# Substitutions in a minibinder for a TIGR01244 family phosphatase

The target is a TIGR01244 family phosphatase from Rhodobacterales. Its binding site centers on a helix and the loop leading into it, with a strand and further loops alongside. Every structure and outcome described here is computed, and none is measured.

Target sequence: MRIKRLNGMFTVATQLEPSKIQKVAEKGYKTIICNRPNGEGADQPGFDEITRIASKFGLKTVYIPIQLGGASAADHAAFARAIEEMPKPILAYCRSGTRSATLWSHWEQEMSAHQGREQRVDAMQAGGLAPGNTSIDGRRALTPTRGGAPQRPREGDVTEMRRRA

The starting binder, 70 residues with two helices facing the site: QSLADIEREIIQMIADIIILLEIFKSLMESGELYDAVHQFIISEFREMLMEELQELIELIKEFIKAKEQQ

Predicted structure:
């Protein structure tokens, strides 16, 4: 079994064998996500067998199978809920780890894009303080200009979503 | 290992490689290649793509060899 750690909380792996589940628990993982549809490969361990053994070691399991066509919007939504709500660190697997990594990549890019939009909105509000200058004390420059809402929303949103795991 | 099992595995590998290639295509089309998140994804997924391609090459060689023995 090969593994690749994508960050401190999320690891992808090749097919998880039942005999490796004890080692996965010993390494401190708390949740296993299966992204491989049952019956995809010859001699593939079933998700029910993985779950049964994982439960003996106190590991949570989630089944989010990704079919040949790739992840649907529903698959991405299920993955986002799992990565945000399940105990960490998480090990996700498919045949090679590729589908698991692409789900994570989509989620991470969505979080980064959301954070970037909030940062741009905050910068516009701070910069729009200046009819002609930028104020560090927030928006209310002596000649306010660029619209906006009160600041500060974004980092909290990302953190709150991750805490809901 | 049957020819059907090898062929099925080749199809699964090709499907996973297509997913990786679509991500690279999307990143290149966005023009955001220098964003830190995009750079990390490119680096890690390049390694995964190379591993998939190497394994696919070896499996195709195995398939051809098995086909010749049929």

The target's helix runs from T98 to S112, preceded by R95, S96 and G97, and its strand carries K4 and L6. Each trial makes substitutions in the baseline, the best binder so far.

## E44Y and E55R

What happens when two glutamates on the binder's second helix become E44→Y and E55→R? The variant ranks far lower. Tyrosine rests against target K4 and L6 but gives up the salt bridge to K4, while arginine loses the bridge to target R2. The pose shifts, and removing acids opposite basic residues probably contributes to the drop.

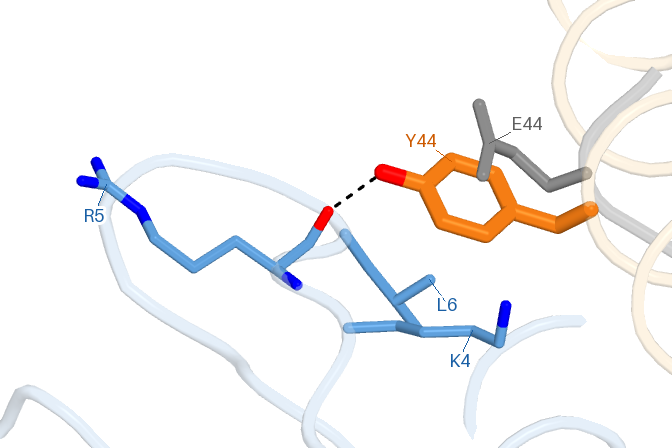
E44→Y beside target K4, R5 and L6, with the old side chain gray, the new one orange and target residues blue. Throughout, dashed lines are the polar contacts of just the one model drawn; the text follows the consensus of the predictions, so the two can differ.

## E44D and E47Q

How do the milder E44→D and E47→Q fare? They come out behind in the prediction. Aspartate keeps the salt bridge to target K4, but neutral glutamine offers that lysine only a hydrogen bond. As the pose moves, binder F40 leaves target L6. Weaker charge pairing may matter, though neither substitution is tested alone.

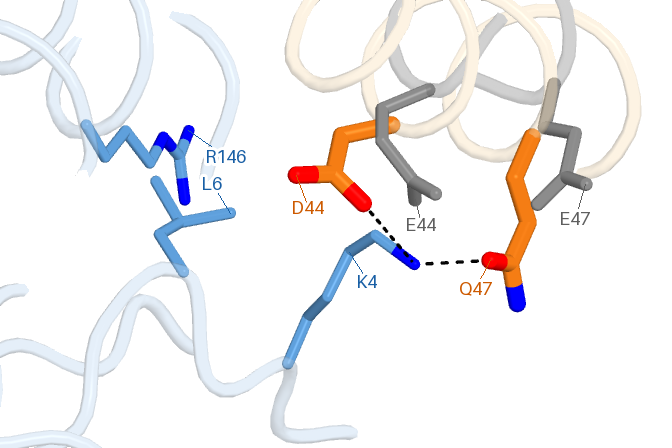
E44→D and E47→Q with target K4, L6 and R146.

## F40W and I41V

What comes of resizing two hydrophobic neighbors with F40→W and I41→V? The pair is computed to be strongly unfavorable. Phenylalanine lies against target L6 and W104, whereas tryptophan keeps only L6. Valine trades target S105 and Q109 for W104. The shifted pose suggests that shape matters here as well as hydrophobicity.

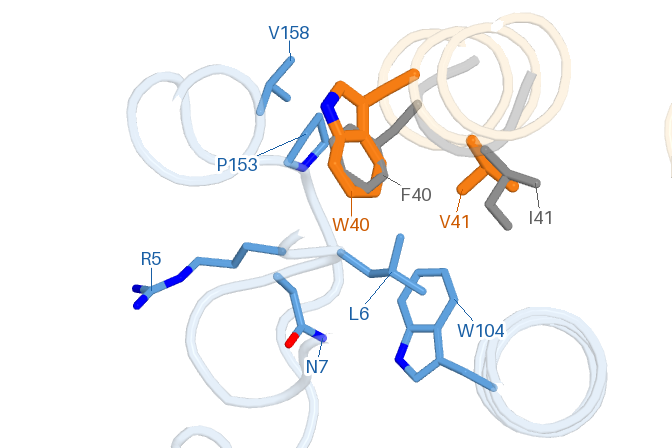
F40→W and I41→V near target L6 and W104, with the old binder overlaid on the new pose.

## D5L and E47P

Where do D5→L and E47→P lead? The binder is much less likely to bind, by the model, and finds no reliable placement. Its D5 only grazes target A42, but E47 pairs with target K4. Proline removes that charge and tends to break helices, making it the likelier cause.

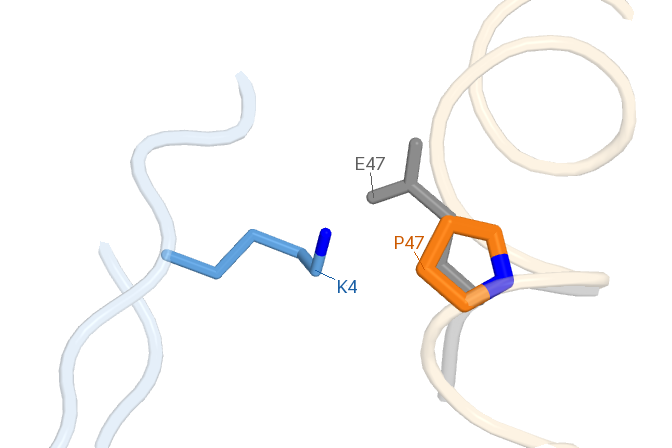
E47→P near target K4, with the variant overlaid on the earlier pose.

## D5H and F40W

What if F40→W is paired with D5→H? This design ranks far lower, with no dependable pose. Both variants carrying the tryptophan fare poorly, hinting that it fits badly by target L6 and W104, but each includes another substitution.

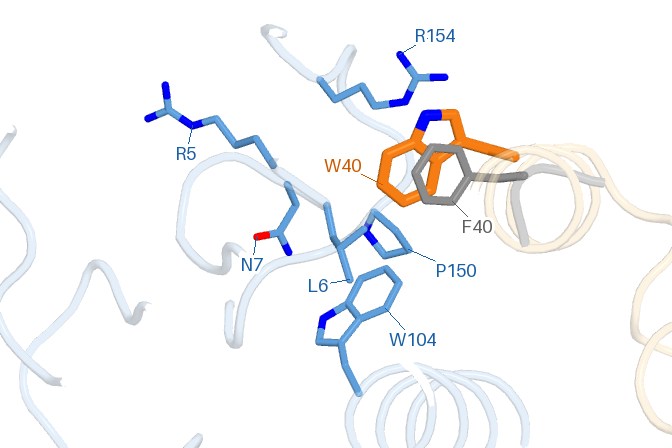
F40→W among target residues including L6, W104 and P150.

## F40A

What does removing the ring with F40→A do? It is computed to be unfavorable. Alanine reaches neither target L6 nor W104, and the binder shifts. This lone substitution suggests that phenylalanine usefully covers that hydrophobic patch.

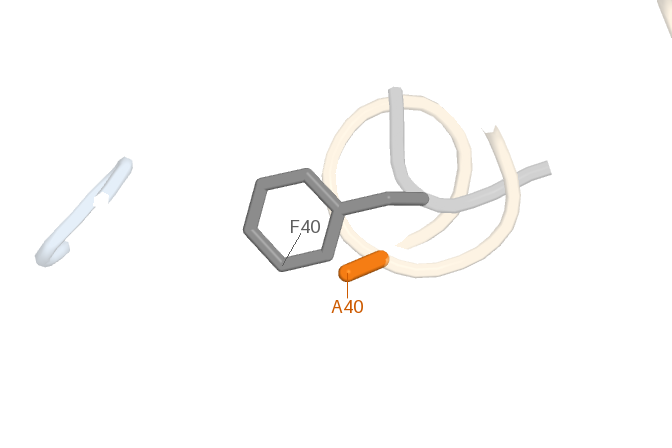
F40→A, with the old binder overlaid on the new pose and no target residue near enough to draw.

## Q12Y and M13W

How does the first helix take the aromatics Q12→Y and M13→W? The ranking is essentially unchanged, so the baseline stays. Tyrosine keeps the hydrogen bond to the backbone of target E40 and adds contact with target L68 and R95. Tryptophan extends from target R95 to S96. However, binder D16 loses its salt bridge to target R99 in the shifted pose, perhaps offsetting the gains.

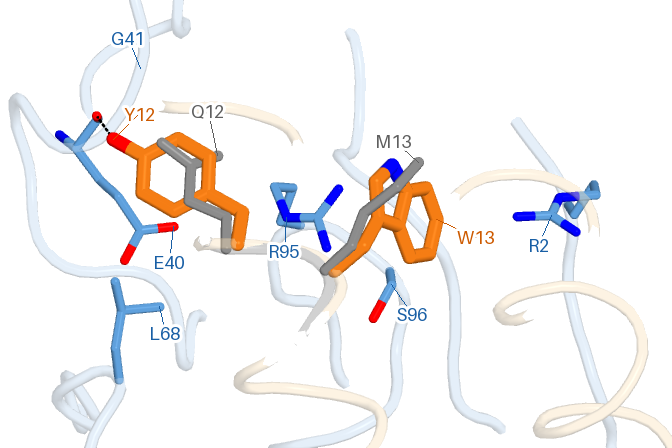
Q12→Y and M13→W near target E40, L68, R95 and S96, with the old binder overlaid on the new pose.

## E52D

What is the effect of shortening an acid with E52→D? The variant comes out behind in the prediction. Aspartate still hydrogen-bonds to target S96 and T98 but loses the salt bridge to target R95. Binder E9 picks up that arginine, while binder D16 lets it go and E55 leaves target R2. Glutamate's extra carbon appears to provide useful reach.

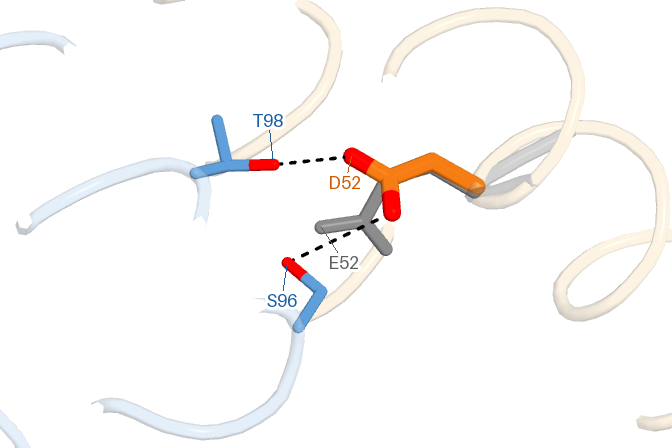
E52→D with target S96 and T98, the old binder overlaid on the new pose.

## M13E and D16Y

Can the first helix's charge be rearranged with M13→E and D16→Y? The result is computed to be highly unfavorable, and the pose is uncertain. In the baseline, M13 leans on target R95, and D16 bridges target R95 and R99. Tyrosine cannot supply that charge, and a glutamate one turn away apparently does not compensate.

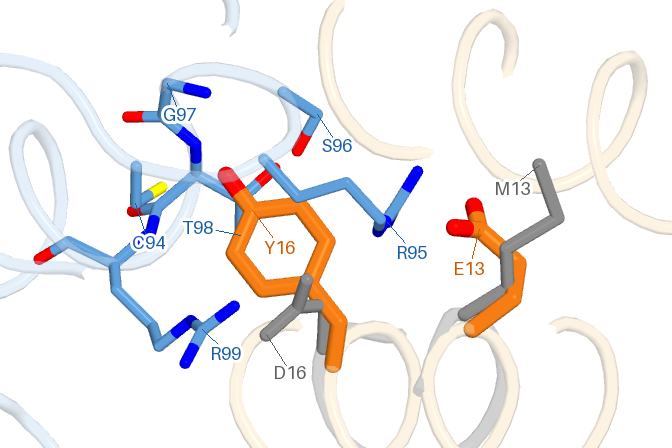
M13→E and D16→Y by target R95, T98 and R99, with the variant overlaid on the earlier pose.

## H38Y and M48Q

What follows from H38→Y with M48→Q? The design falls far behind in the prediction and lacks a credible pose. Binder H38 merely brushes target Q109, whereas M48 nestles among target K4, G97, T98 and A101. A polar amide may be costly in that enclosed spot.

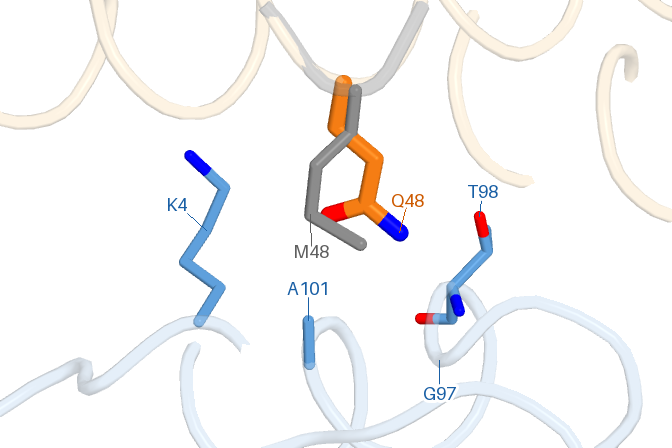
M48→Q among target K4, G97, T98 and A101, with the variant overlaid on the earlier pose.

## D5Q and R8L

How do D5→Q and R8→L fare near the binder's N-terminus? They rank much lower. Glutamine makes no lasting contact, and leucine cannot replace arginine's hydrogen bond to the backbone of target E40. The pose shifts and binder M13 leaves target R95, so the lost bond may help position the starting design.

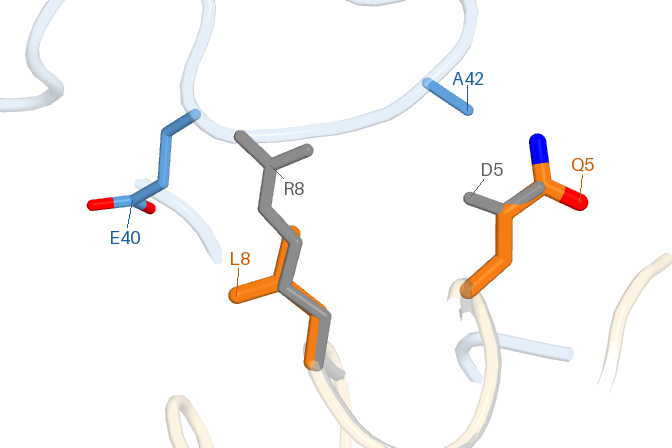
D5→Q and R8→L near target E40 and A42, with the old binder overlaid on the new pose.

## D5E and M48Q

What if M48→Q accompanies the conservative D5→E? Binding is far less likely, by the model, and no trustworthy pose emerges. Two similar outcomes with different partners strengthen the inference that methionine's nonpolar chain suits the hollow by target G97 and A101.

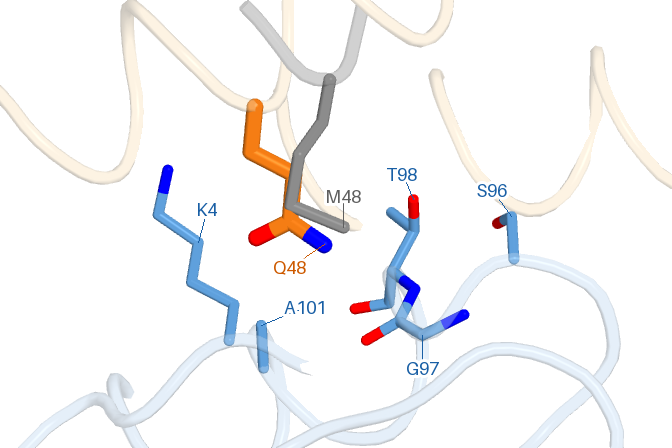
M48→Q with target K4, S96, G97, T98 and A101.

## R8D and F45H

What do R8→D and F45→H bring? They are computed to be very unfavorable, leaving the placement unresolved. Aspartate puts a negative charge where arginine bonds to target E40's backbone. Histidine is smaller and more polar than the phenylalanine covering target A101, T102 and S105. Either could be responsible.

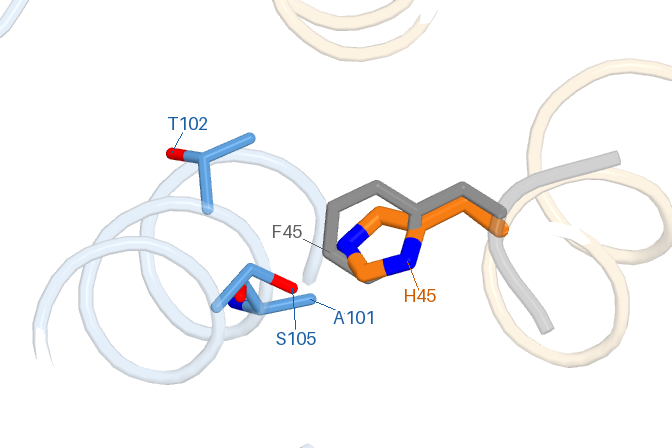
F45→H facing target A101, T102 and S105.

## L20Y and E52S

How does the binder respond to L20→Y and E52→S, both beside target T98? It ranks far lower and has no convincing pose. Tyrosine may crowd the spot leucine fills, while serine lacks the charge and length to bridge target R95.

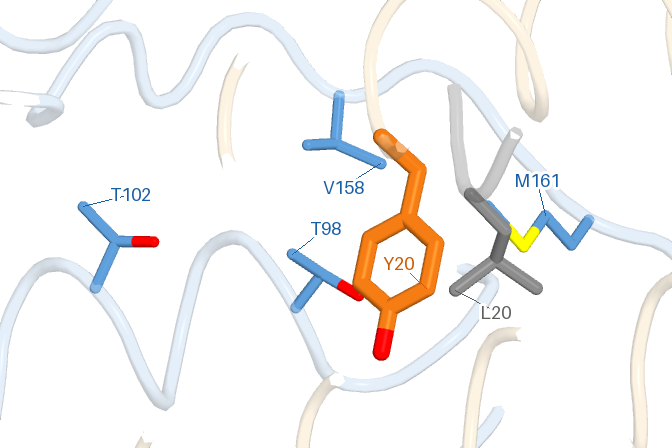
L20→Y near target T98 and T102.

## L20E and F45W

What about L20→E together with F45→W? The pair comes out far behind, and the model cannot place it with confidence. Glutamate brings charge to leucine's contact with target T98, and tryptophan adds bulk over target A101, T102 and S105. Both plausibly disturb close packing along this helix.

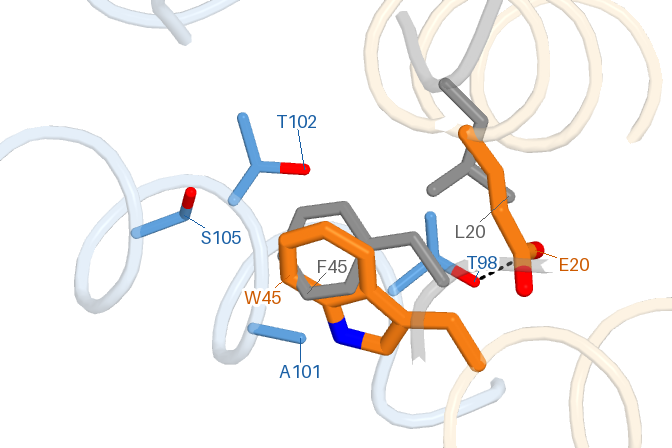
L20→E and F45→W with target T98, A101, T102 and S105.

## H38V

What does H38→V do by itself? It ranks higher and becomes the baseline. Histidine only skims target Q109, and valine has no persistent target contact. Nearby, binder I41 gains contact with target W104, and binder E44 with target L6, so the benefit seems indirect.

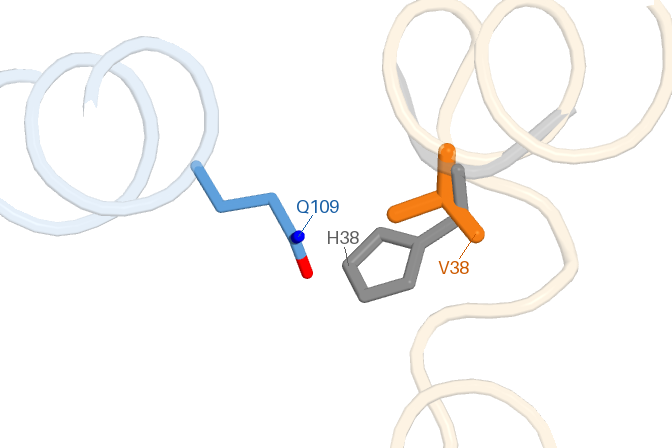
H38→V near target Q109.

## D5E and E32R

What happens with D5→E and E32→R, the latter in the binder's connecting loop? The design comes out ahead in the prediction, and both are carried forward alongside V38. E5 has no stable target contact. Where E32 had none either, arginine forms a salt bridge with target E108 and hydrogen-bonds to target S112.

The pose shifts, bringing binder I11, I23 and S26 to target L68, S105 and Q109, respectively, while binder F40 leaves target W104 and I41 leaves S105 and Q109. The new charge pair is the likelier source of the gain, though it is not isolated.

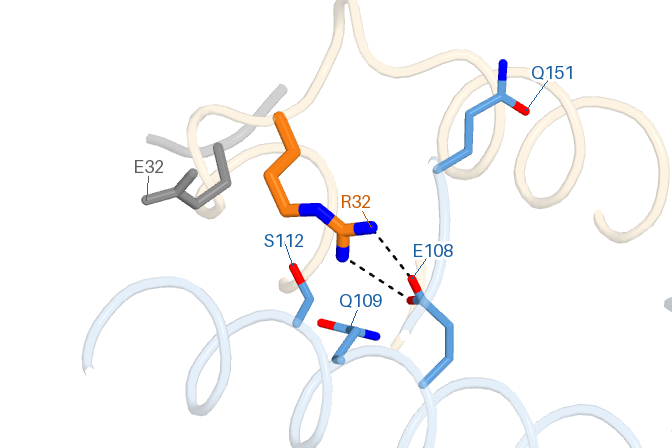
E32→R with target E108, Q109 and S112.

## Q1M

What does Q1→M change at the binder's tip? It ranks far lower. Neither side chain holds a contact with the target. Binder F45 gains target T102 and binder I23 loses target S105, but these small changes do not explain the drop.

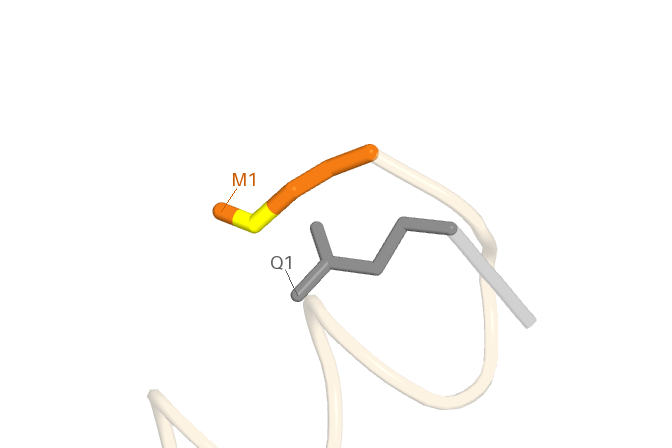
Q1→M, with no target residue near enough to draw.

## I19M and E55D

How do I19→M and E55→D fare? The variant is more likely to bind, by the model, and both are kept. Isoleucine touches target G70 and T102; the longer, flexible methionine keeps T102 and trades G70 for target I66 and R99. Aspartate gives up the salt bridges E55 makes with target R2 and R95 in this baseline. Better packing may outweigh that loss, but the two effects are not separated.

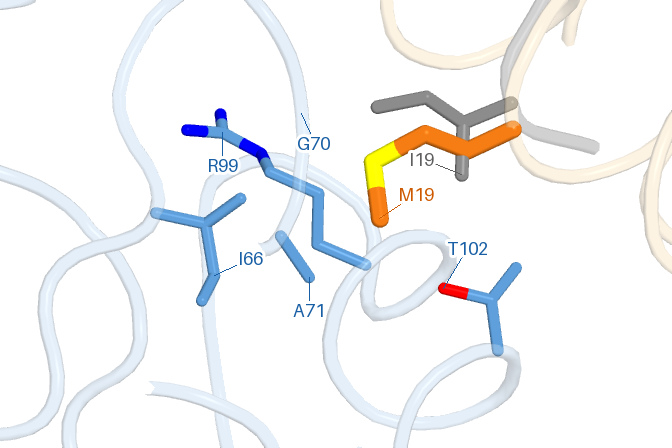
I19→M among target I66, G70, A71, R99 and T102.

## The resulting design

The best design carries D5→E, I19→M, E32→R, H38→V and E55→D. It ranks far higher than the start, with a confidently predicted interface.

Its sequence: QSLAEIEREIIQMIADIIMLLEIFKSLMESGRLYDAVVQFIISEFREMLMEELQDLIELIKEFIKAKEQQ

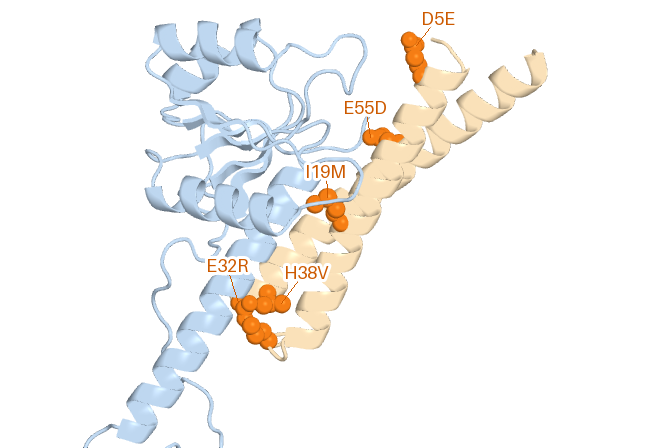
The whole final complex, with the target pale blue, the binder pale orange and side chains that differ from the start as orange spheres.

## What this target wants from a binder

The predictions favor acids facing the target's basic residues: binder D16 at R95 and R99, a full-length glutamate at 52 for R95, S96 and T98, and E44 and E47 at K4. The salt bridges from binder position 55 appear dispensable, at least alongside M19. At the far end of the target's helix, binder R32 complements E108 and S112.

Between these charges, the predictions favor well-fitted hydrophobic side chains. Binder M19, L20, I23, F45 and M48 line the target's helix, F40 covers target L6, and I41 meets target W104. A small valine is preferred to histidine at binder position 38.

They disfavor removing the ring at binder position 40, shortening E52 and, for unclear reasons, methionine at position 1. Paired substitutions also argue, less directly, against losing D16 or R8, tryptophan at 40, proline at 47, and more polar or bulkier replacements at 20, 45 and 48.